Q: A phenylalanine on a helix of MraZ, a transcriptional regulator from Bacteroidales, lies in the middle of the site facing this 80-residue minibinder.

The target sequence is: MASFIGDYTCKADSKCRVVVPASFRRVMVASQQTFFVLRKNVFGKCIDMYPLQEWENMIAGVRARLNLFDPKHAAFFREFCRGTQEVEMDTNGRILLPRKMLDEIGIDKEMVLAAQDSMIQVWDARVYEEVAISGEELGMMAEEIFKN

The starting binder is: SAEQEARDLLGVAIDLAEQMIKELEEKRRKEGSTPKLELAIASLKSFLKALQKMKRTGDVDVPAVIRYMMAAFEIMKSLQ

Predicted structure:
Amino acid sequence: MASFIGDYTCKADSKCRVVVPASFRRVMVASQQTFFVLRKNVFGKCIDMYPLQEWENMIAGVRARLNLFDPKHAAFFREFCRGTQEVEMDTNGRILLPRKMLDEIGIDKEMVLAAQDSMIQVWDARVYEEVAISGEELGMMAEEIFKN
Amino acid sequence: SAEQEARDLLGVAIDLAEQMIKELEEKRRKEGSTPKLELAIASLKSFLKALQKMKRTGDVDVPAVIRYMMAAFEIMKSLQ
């Protein structure tokens, strides 16, 4: 699958729907996909948005390493998949972001959809700006580190 | 019990992480080192250390176990 490129500021409507950026929609159309799997990021700072086929590829890799007839492995697999939610992109290119997920990561209305190779991350717009290290901040951090 | 289930999940995670590290070290031996492969091995070893600490302390953080393993599987997928 071709990679997603770019980051785009988006705004949810009153029903928590967001228009998927045109660049990302073209990648989905080229791979004949309309579904995403959403999950809170492993570090809890954003929502991970996987095209369904990419999620299925990962799950196939997980399953291949497990014996699902073993109850411990079956329980692990269930916990690994916990908290995922499938969403379909509509004919207008919109997806419904579950309000619970938006609340958990602190997204009010404005967000950034940022490409991460074969997946997309959904960040609160203010948080996304804050996690970016400025050139000035990076320089000051490096200066502090190398003084010692 | 919930505590036993958490310990069981941790055990599966540790076994998987050890398996993944072994696989990547064999890949390095057969195909040679790359910066991407070295970072992957280092990351998996860091995850394994965190999981082993939970085992030693008995304080199993199930969400963290899943987070580490999700990252581990993403690393393995990226090397395909």
């Amino acid at each position: 699958m071709a990679s997603f490129i770019g980051d785009y500021t988006c705004k949810a409507d009153s029903k928590c729907r967001v228009v998927v950026p045109a660049s990302f929609r073209r990648v989905m159309v080229a791979s004949q996909q309309t579904f995403f799997v959403l999950r809170k990021n492993v570090f809890g700072k954003c929502i991970d948005m996987y095209p369904l086929q990419e999620w299925e590829n990962m799950i196939a890799g997980v399953r291949a390493r497990l014996n699902l007839f073993d109850p411990k492995h079956a329980a692990f697999f269930r916990e690994f998949c916990r908290g995922t939610q499938e969403v379909e992109m509509d004919t207008n290119g919109r997806i419904l972001l579950p309000r619970k997920m938006l609340d958990e990561i602190g997204i009010d209305k404005e967000m950034v959809l940022a490409a991460q190779d074969s997946m997309i991350q959904v960040w609160d717009a203010r948080v996304y700006e804050e996690v970016a290290i400025s050139g000035e901040e990076l320089g000051m951090m490096a200066e502090e580190i190398f003084k010692n | 019990s919930a505590e036993q289930e958490a310990r069981d999940l941790l055990g599966v995670a540790i076994d998987l992480a050890e398996q993944m590290i072994k696989e990547l070290e064999e890949k390095r031996r057969k195909e040679g080192s790359t910066p991407k492969l070295e970072l992957a091995i280092a990351s998996l070893k860091s995850f394994l250390k965190a999981l082993q600490k939970m085992k030693r302390t008995g304080d199993v953080d199930v969400p963290a176990v899943i987070r580490y393993m999700m990252a581990a599987f993403e690393i393995m997928k990226s090397l395909q």

How do they meet?

A: That residue, target Phe76, touches Leu9, Val12 and Leu16 of binder helix 1 and Met69 of helix 3. Helix 3 also covers target Phe80, Met58 and the loop around Val42. All structures and binding effects here are computed estimates that only experiments could confirm. Each mutant is compared with the template, the best design so far.

Q: Does the mutant with E23F and F73H gain or lose affinity?

A: It loses a great deal of predicted affinity. On helix 1, Glu23 gives up its salt bridge to target Arg65. On helix 3, the new histidine hydrogen-bonds to the backbone of target Met58 but lacks Phe73's contacts with target Arg65, Phe76 and Phe80. Either change could be responsible.

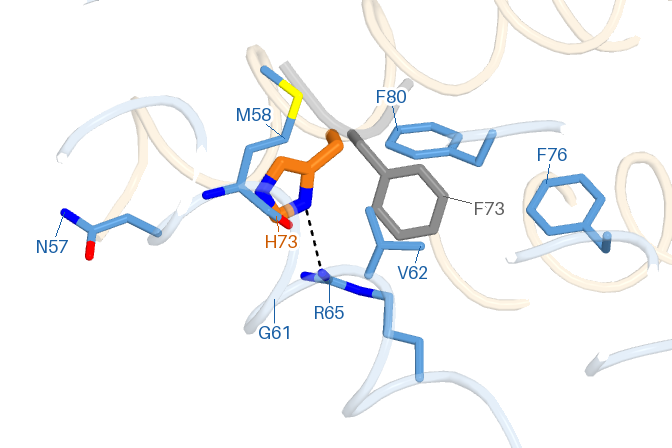
F73H, with the old side chain gray, the new one orange and target residues, including Met58, Phe76 and Phe80, blue. The close-ups each come from a single predicted structure, whose polar contacts are dashed; some don't hold up in repeat predictions, and the text doesn't count them.

Q: A13M: keep or toss?

A: Toss; modelled binding worsens. Ala13 on helix 1 only grazes target Phe76, whereas methionine rests against it. Binder Met69 also replaces Ile66 against target Phe80, so the added bulk may disturb neighbouring packing.

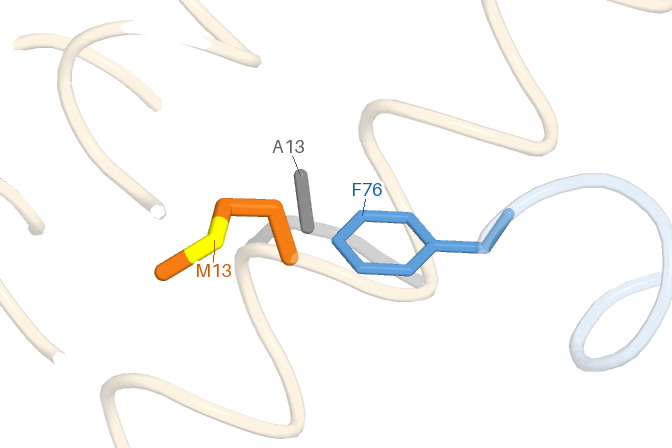
A13M beside target Phe76.

Q: Is M70F with F73L favourable?

A: It is neutral in the prediction, so the template stays. On helix 3, Phe70 keeps methionine's partners and adds target Trp55. Leu73 trades target Arg65 and Phe76 for Met58 and Gly61. Both positions remain hydrophobic, which may be why the exchange is tolerated.

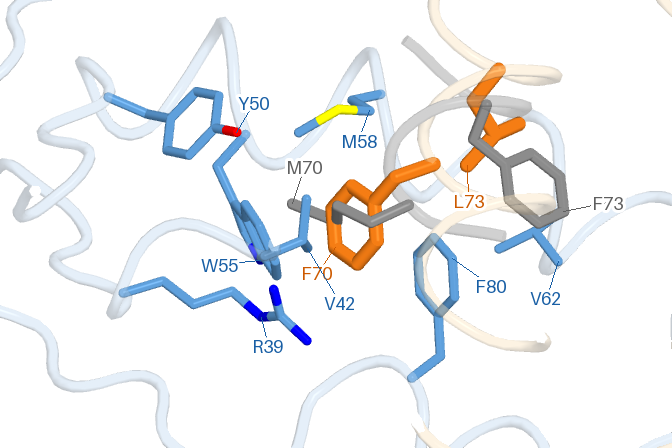
M70F and F73L among target Trp55, Met58 and Phe80.

Q: Does the M69F and F73D mutant lose affinity?

A: Yes, predicted affinity falls. Phe69 reaches target Val62 and Phe80 as well as Phe76, but Asp73 merely brushes target Met58, and binder Lys77 loses its salt bridge to target Glu54. A carboxylate probably suits this oily patch poorly, though its effect is not isolated.

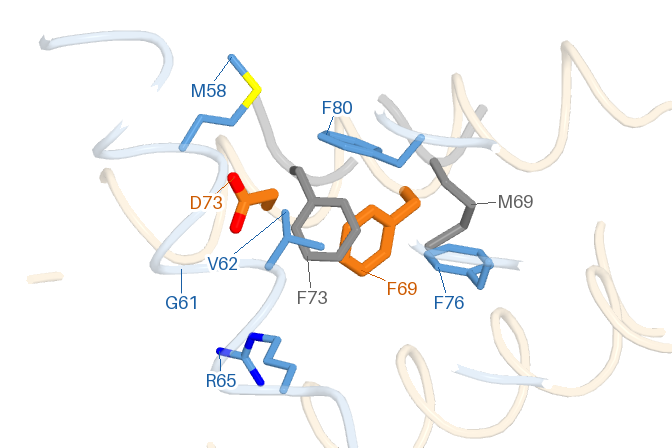
F73D and M69F near target Val62, Phe76 and Phe80.

Q: Is R67Q a poorer binder than the template?

A: No, it is predicted to be better, and it becomes the template. Gln67 on helix 3 keeps arginine's hydrogen bond to the target Val42 backbone and its packing against Val42 and Phe43, while adding Asn41. Binder Tyr68 now meets target Phe43, and binder Ile66 meets target Phe76. The shorter, neutral side chain may settle more easily beside a loop flanked by target Arg39 and Lys40.

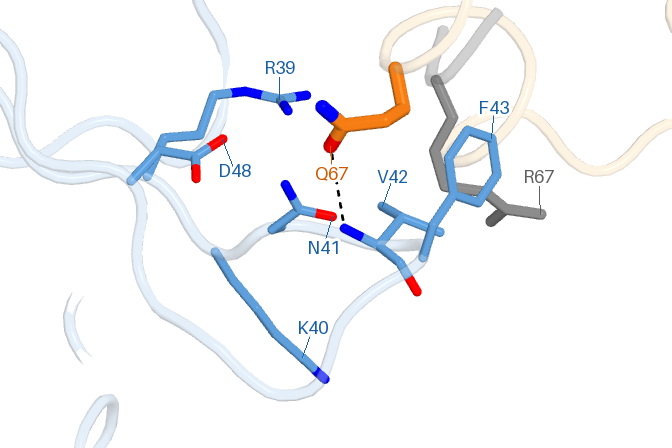
R67Q beside target Asn41, Val42 and Phe43.

Q: After V12W and M76E, does binding go down?

A: Yes, computed binding drops sharply. Trp12 hydrogen-bonds to target His73, and Glu76 on helix 3 pairs with target Arg65. However, binder Asp8 loses its salt bridge to target Lys72, while binder Leu9 and Leu16 lose target Glu79 and Leu66, respectively. The large indole may unseat helix 1, although the glutamate could also contribute.

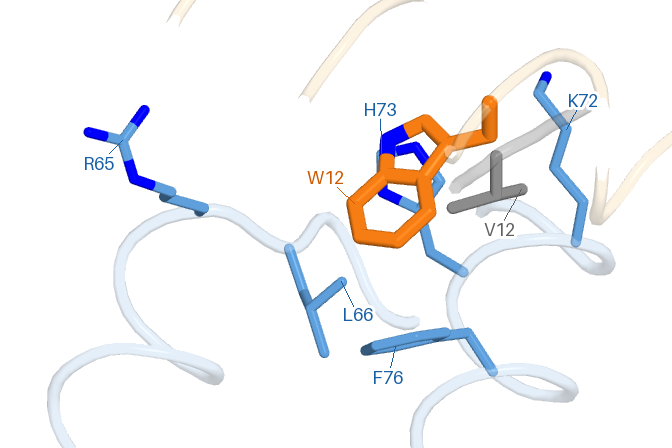
V12W near target Leu66, Lys72, His73 and Phe76.

Q: Do V62Y and Q67I gain or lose affinity?

A: They lose heavily in the prediction. Binder Tyr62 on helix 3 adds a hydrogen bond to target Glu79, which valine only touches. Ile67 retains just Val42 of the target loop, and its side chain cannot hydrogen-bond to that backbone. Binder Tyr68 also leaves target Phe43, so a loosened hold on the loop is a plausible cause.

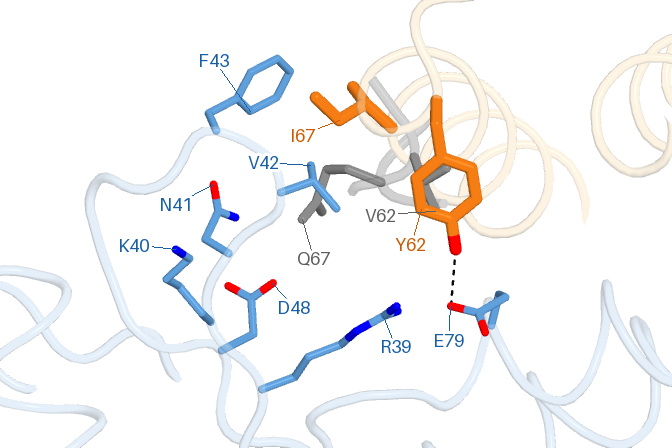
Q67I and V62Y with target Val42, Phe43 and Glu79.

Q: Keep or toss E74M?

A: Either; expected binding is unaffected, and the template stays. Glu74 on helix 3 touches target Met58, and methionine adds target Tyr50, but that extra hydrophobic contact brings no evident benefit.

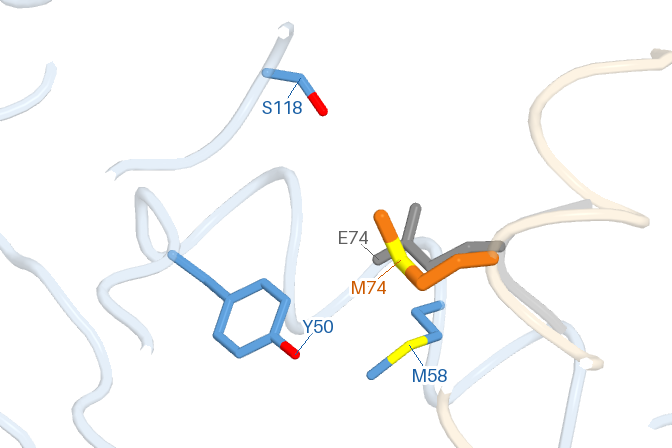
E74M near target Tyr50 and Met58.

Q: Is I66A a favourable change?

A: It is predicted to be neither favourable nor harmful, so Ile66 stays. Alanine gives up most of the packing against target Phe76, Glu79 and Phe80. Its helix 3 neighbours may compensate, as Met69 reaches target Phe80 and Gln67 hydrogen-bonds to target Arg39.

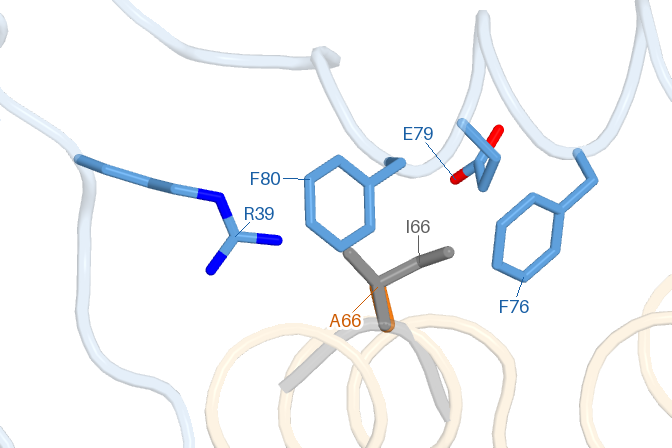
I66A facing target Phe76, Glu79 and Phe80.

Q: Does L16A with F73L lose affinity?

A: Yes, modelled affinity is lost. Alanine is too short to maintain Leu16's contacts with target Arg65, Leu66 and Phe76, while Leu73 swaps target Arg65 for Met58. Since F73L is tolerated alongside M70F, suspicion falls on L16A, without proof.

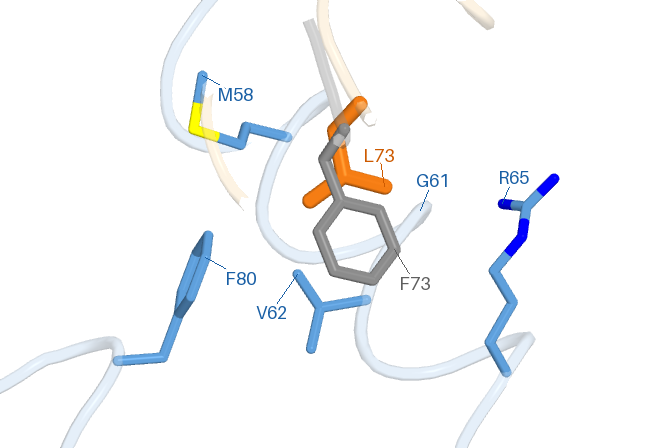
F73L among target Met58, Val62, Arg65 and Phe80.

Q: Do P63R and I66E make a poorer binder?

A: Yes, a poorer one by prediction. Arg63 on helix 3 keeps proline's contact with target Val42 but brings positive charge near target Lys40. Glu66 forms a salt bridge with target Arg39, yet leaves target Phe76 and Phe80 and lies near Glu79. Repulsion between like charges may outweigh the new pairing.

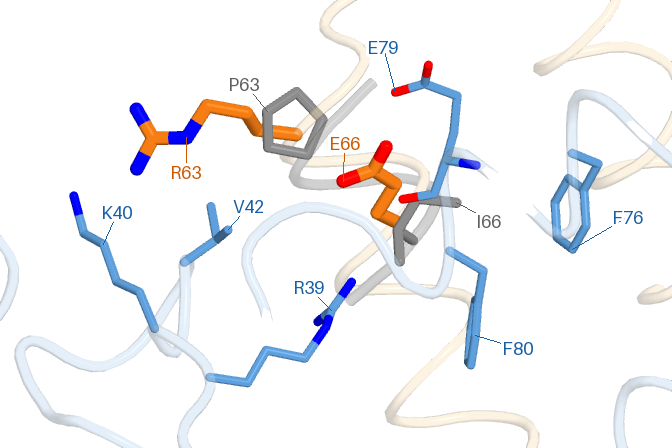
I66E and P63R near target Arg39, Lys40 and Glu79.

Q: Does binding fall after A64L and E74Q?

A: No, computed binding stays level, and neither is carried forward. Leu64 on helix 3 touches target Phe43, just as alanine does. Gln74 exchanges contact with target Met58 for a hydrogen bond to Tyr50.

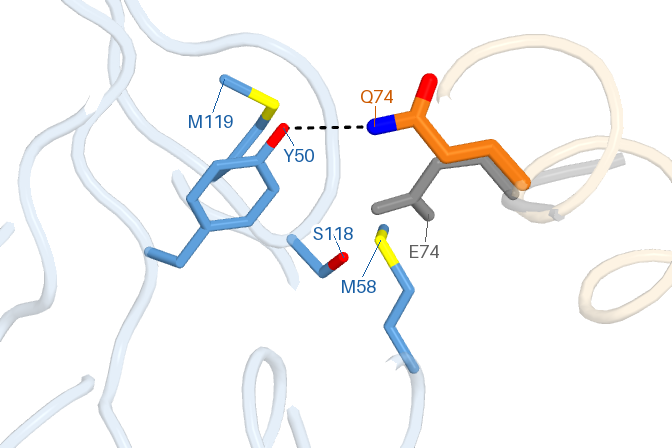
E74Q beside target Tyr50 and Met58.

Q: Does D8E gain or lose affinity?

A: Neither; predicted affinity is conserved, and Asp8 stays. The longer glutamate still lies against target Lys72 but without the salt bridge, suggesting that this pairing contributes little.

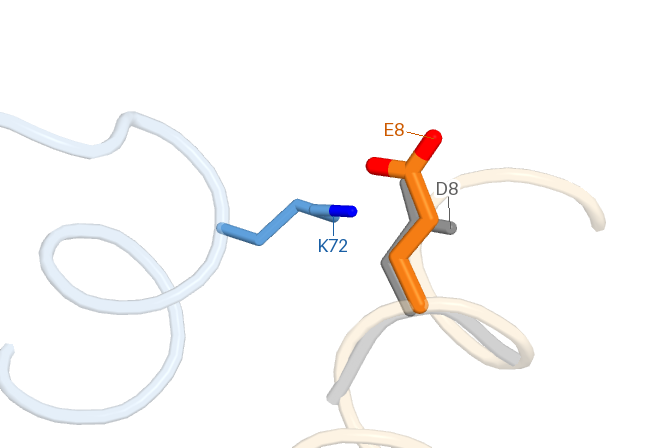
D8E beside target Lys72.

Q: L16F with F73I: keep or toss?

A: Toss; binding is expected to worsen. Phe16 touches target His73 in place of Phe76. Ile73 contacts target Met58 and Val62 but loses Gly61, Arg65 and Phe80. Both target phenylalanines thus lose a partner, which may explain the decline.

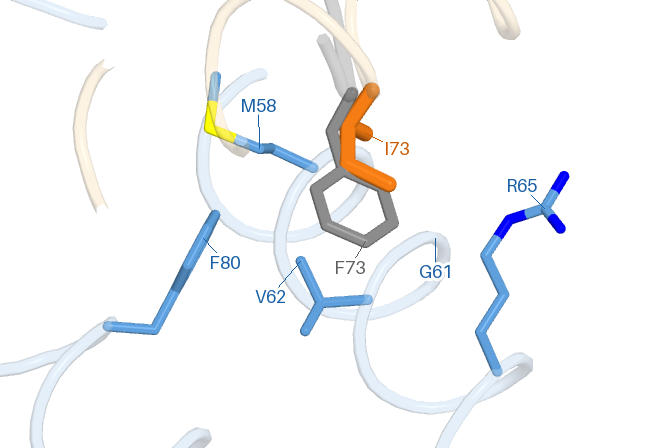
F73I near target Met58, Val62 and Phe80.

Q: Is L16Y alone favourable?

A: No, it is strongly unfavourable in the prediction. Tyr16 hydrogen-bonds to the target Arg65 backbone but, like phenylalanine, trades target Phe76 for His73. Every replacement of Leu16 loses that Phe76 contact, so leucine's fit seems more valuable than the added bond.

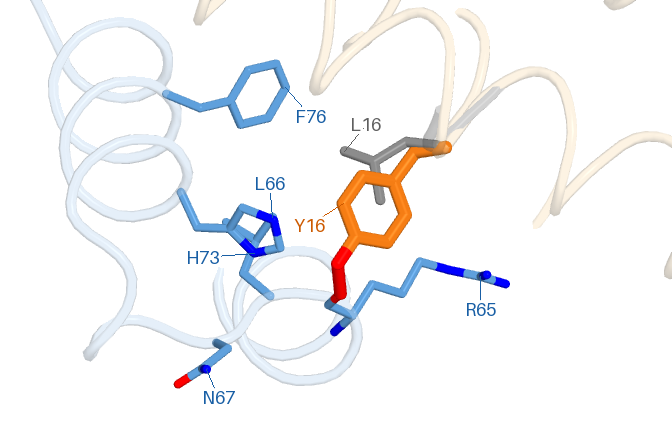
L16Y among target Arg65, Leu66, His73 and Phe76.

Q: Does the L9I and E74R mutant lose affinity?

A: No, it gains predicted affinity and becomes the template. Ile9 keeps leucine's partners, target Ala75, Phe76 and Glu79. Arg74 leaves target Met58 to reach Met119 and hydrogen-bond to the Gln116 backbone. On helix 1, Glu5 gains a salt bridge to target Arg78, albeit near Glu79, while Asp8 loses its own with target Lys72. Arginine's reach or a shift of helix 1 could account for the gain.

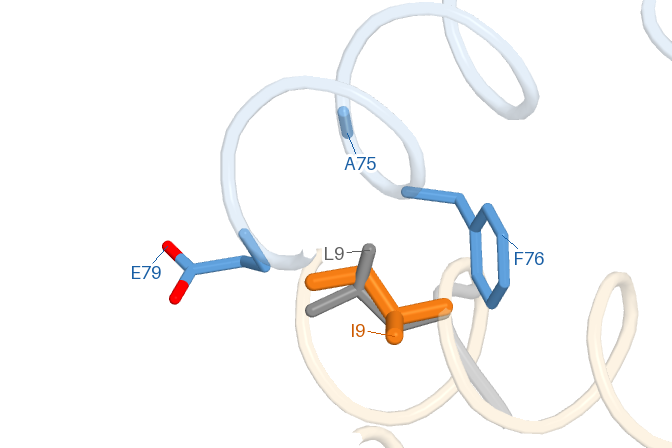
L9I facing target Ala75, Phe76 and Glu79.

Q: Is the A2P and M70H mutant a poorer binder?

A: No, it is modelled as better, and both changes enter the template. Position 2, at the start of helix 1, makes no lasting target contact either way. His70 keeps methionine's packing against target Arg39, Trp55 and Phe80, loses Tyr50, and hydrogen-bonds to Arg39 and the Phe80 backbone. Binder Arg74 exchanges target Gln116 for a salt bridge with Asp48 and a hydrogen bond to Tyr50. A polar ring seems suited to this partly aromatic, partly polar pocket, though proline may contribute too.

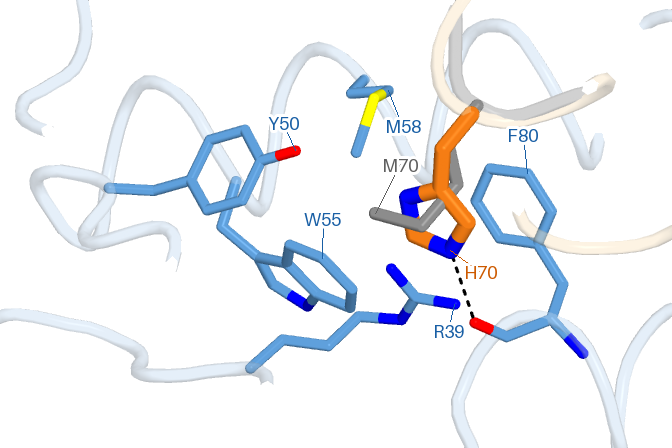
M70H among target Arg39, Trp55 and Phe80.

Q: After Q19N and F73A, does binding go down?

A: No, predicted binding stays level, and the template is unchanged. Asn19 on helix 1 loses glutamine's hydrogen bond to target Arg65, and Ala73 keeps only target Met58. New contacts from binder His70 to target Met58 and binder Lys77 to target Asn57 hardly explain why losing a whole ring costs so little.

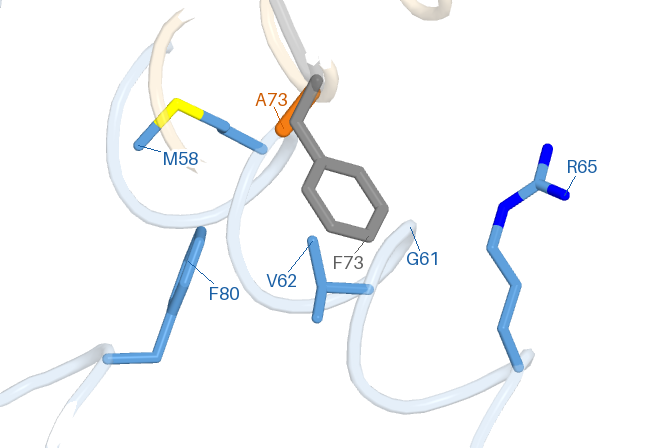
F73A near target Met58, Val62, Arg65 and Phe80.

Q: Which design is best overall?

A: The one carrying A2P, L9I, R67Q, M70H and E74R, which is predicted to bind far better than the start.

Its sequence is: SPEQEARDILGVAIDLAEQMIKELEEKRRKEGSTPKLELAIASLKSFLKALQKMKRTGDVDVPAVIQYMHAAFRIMKSLQ

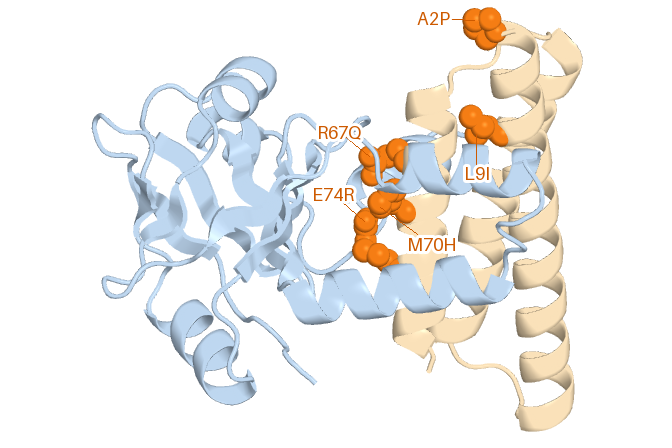
The final complex, with the target pale blue, the binder pale orange and side chains that differ from the start as orange spheres.

Q: What does this target want from a binder?

A: The predictions favour moderately sized aliphatic side chains around target Phe76: binder Ile9, Val12 and especially Leu16, with a small Ala13 alongside. On helix 3 they favour residues that both pack and hydrogen-bond. Gln67 against the target's Val42 loop has the clearest support. His70 near target Arg39 and Phe80, and Arg74 near target Asp48 and Tyr50, each belong to a favourable pair of changes.

Binder positions 66 and 73 cover hydrophobic surface, yet each accepts alanine in at least one setting. The predictions argue against aromatic rings at 16 and, less certainly because the changes are paired, against tryptophan at 12, acids at 66 or 73, arginine at 63, isoleucine at 67 and giving up Glu23's salt bridge. A new hydrogen bond or salt bridge is most promising when the packing around it survives.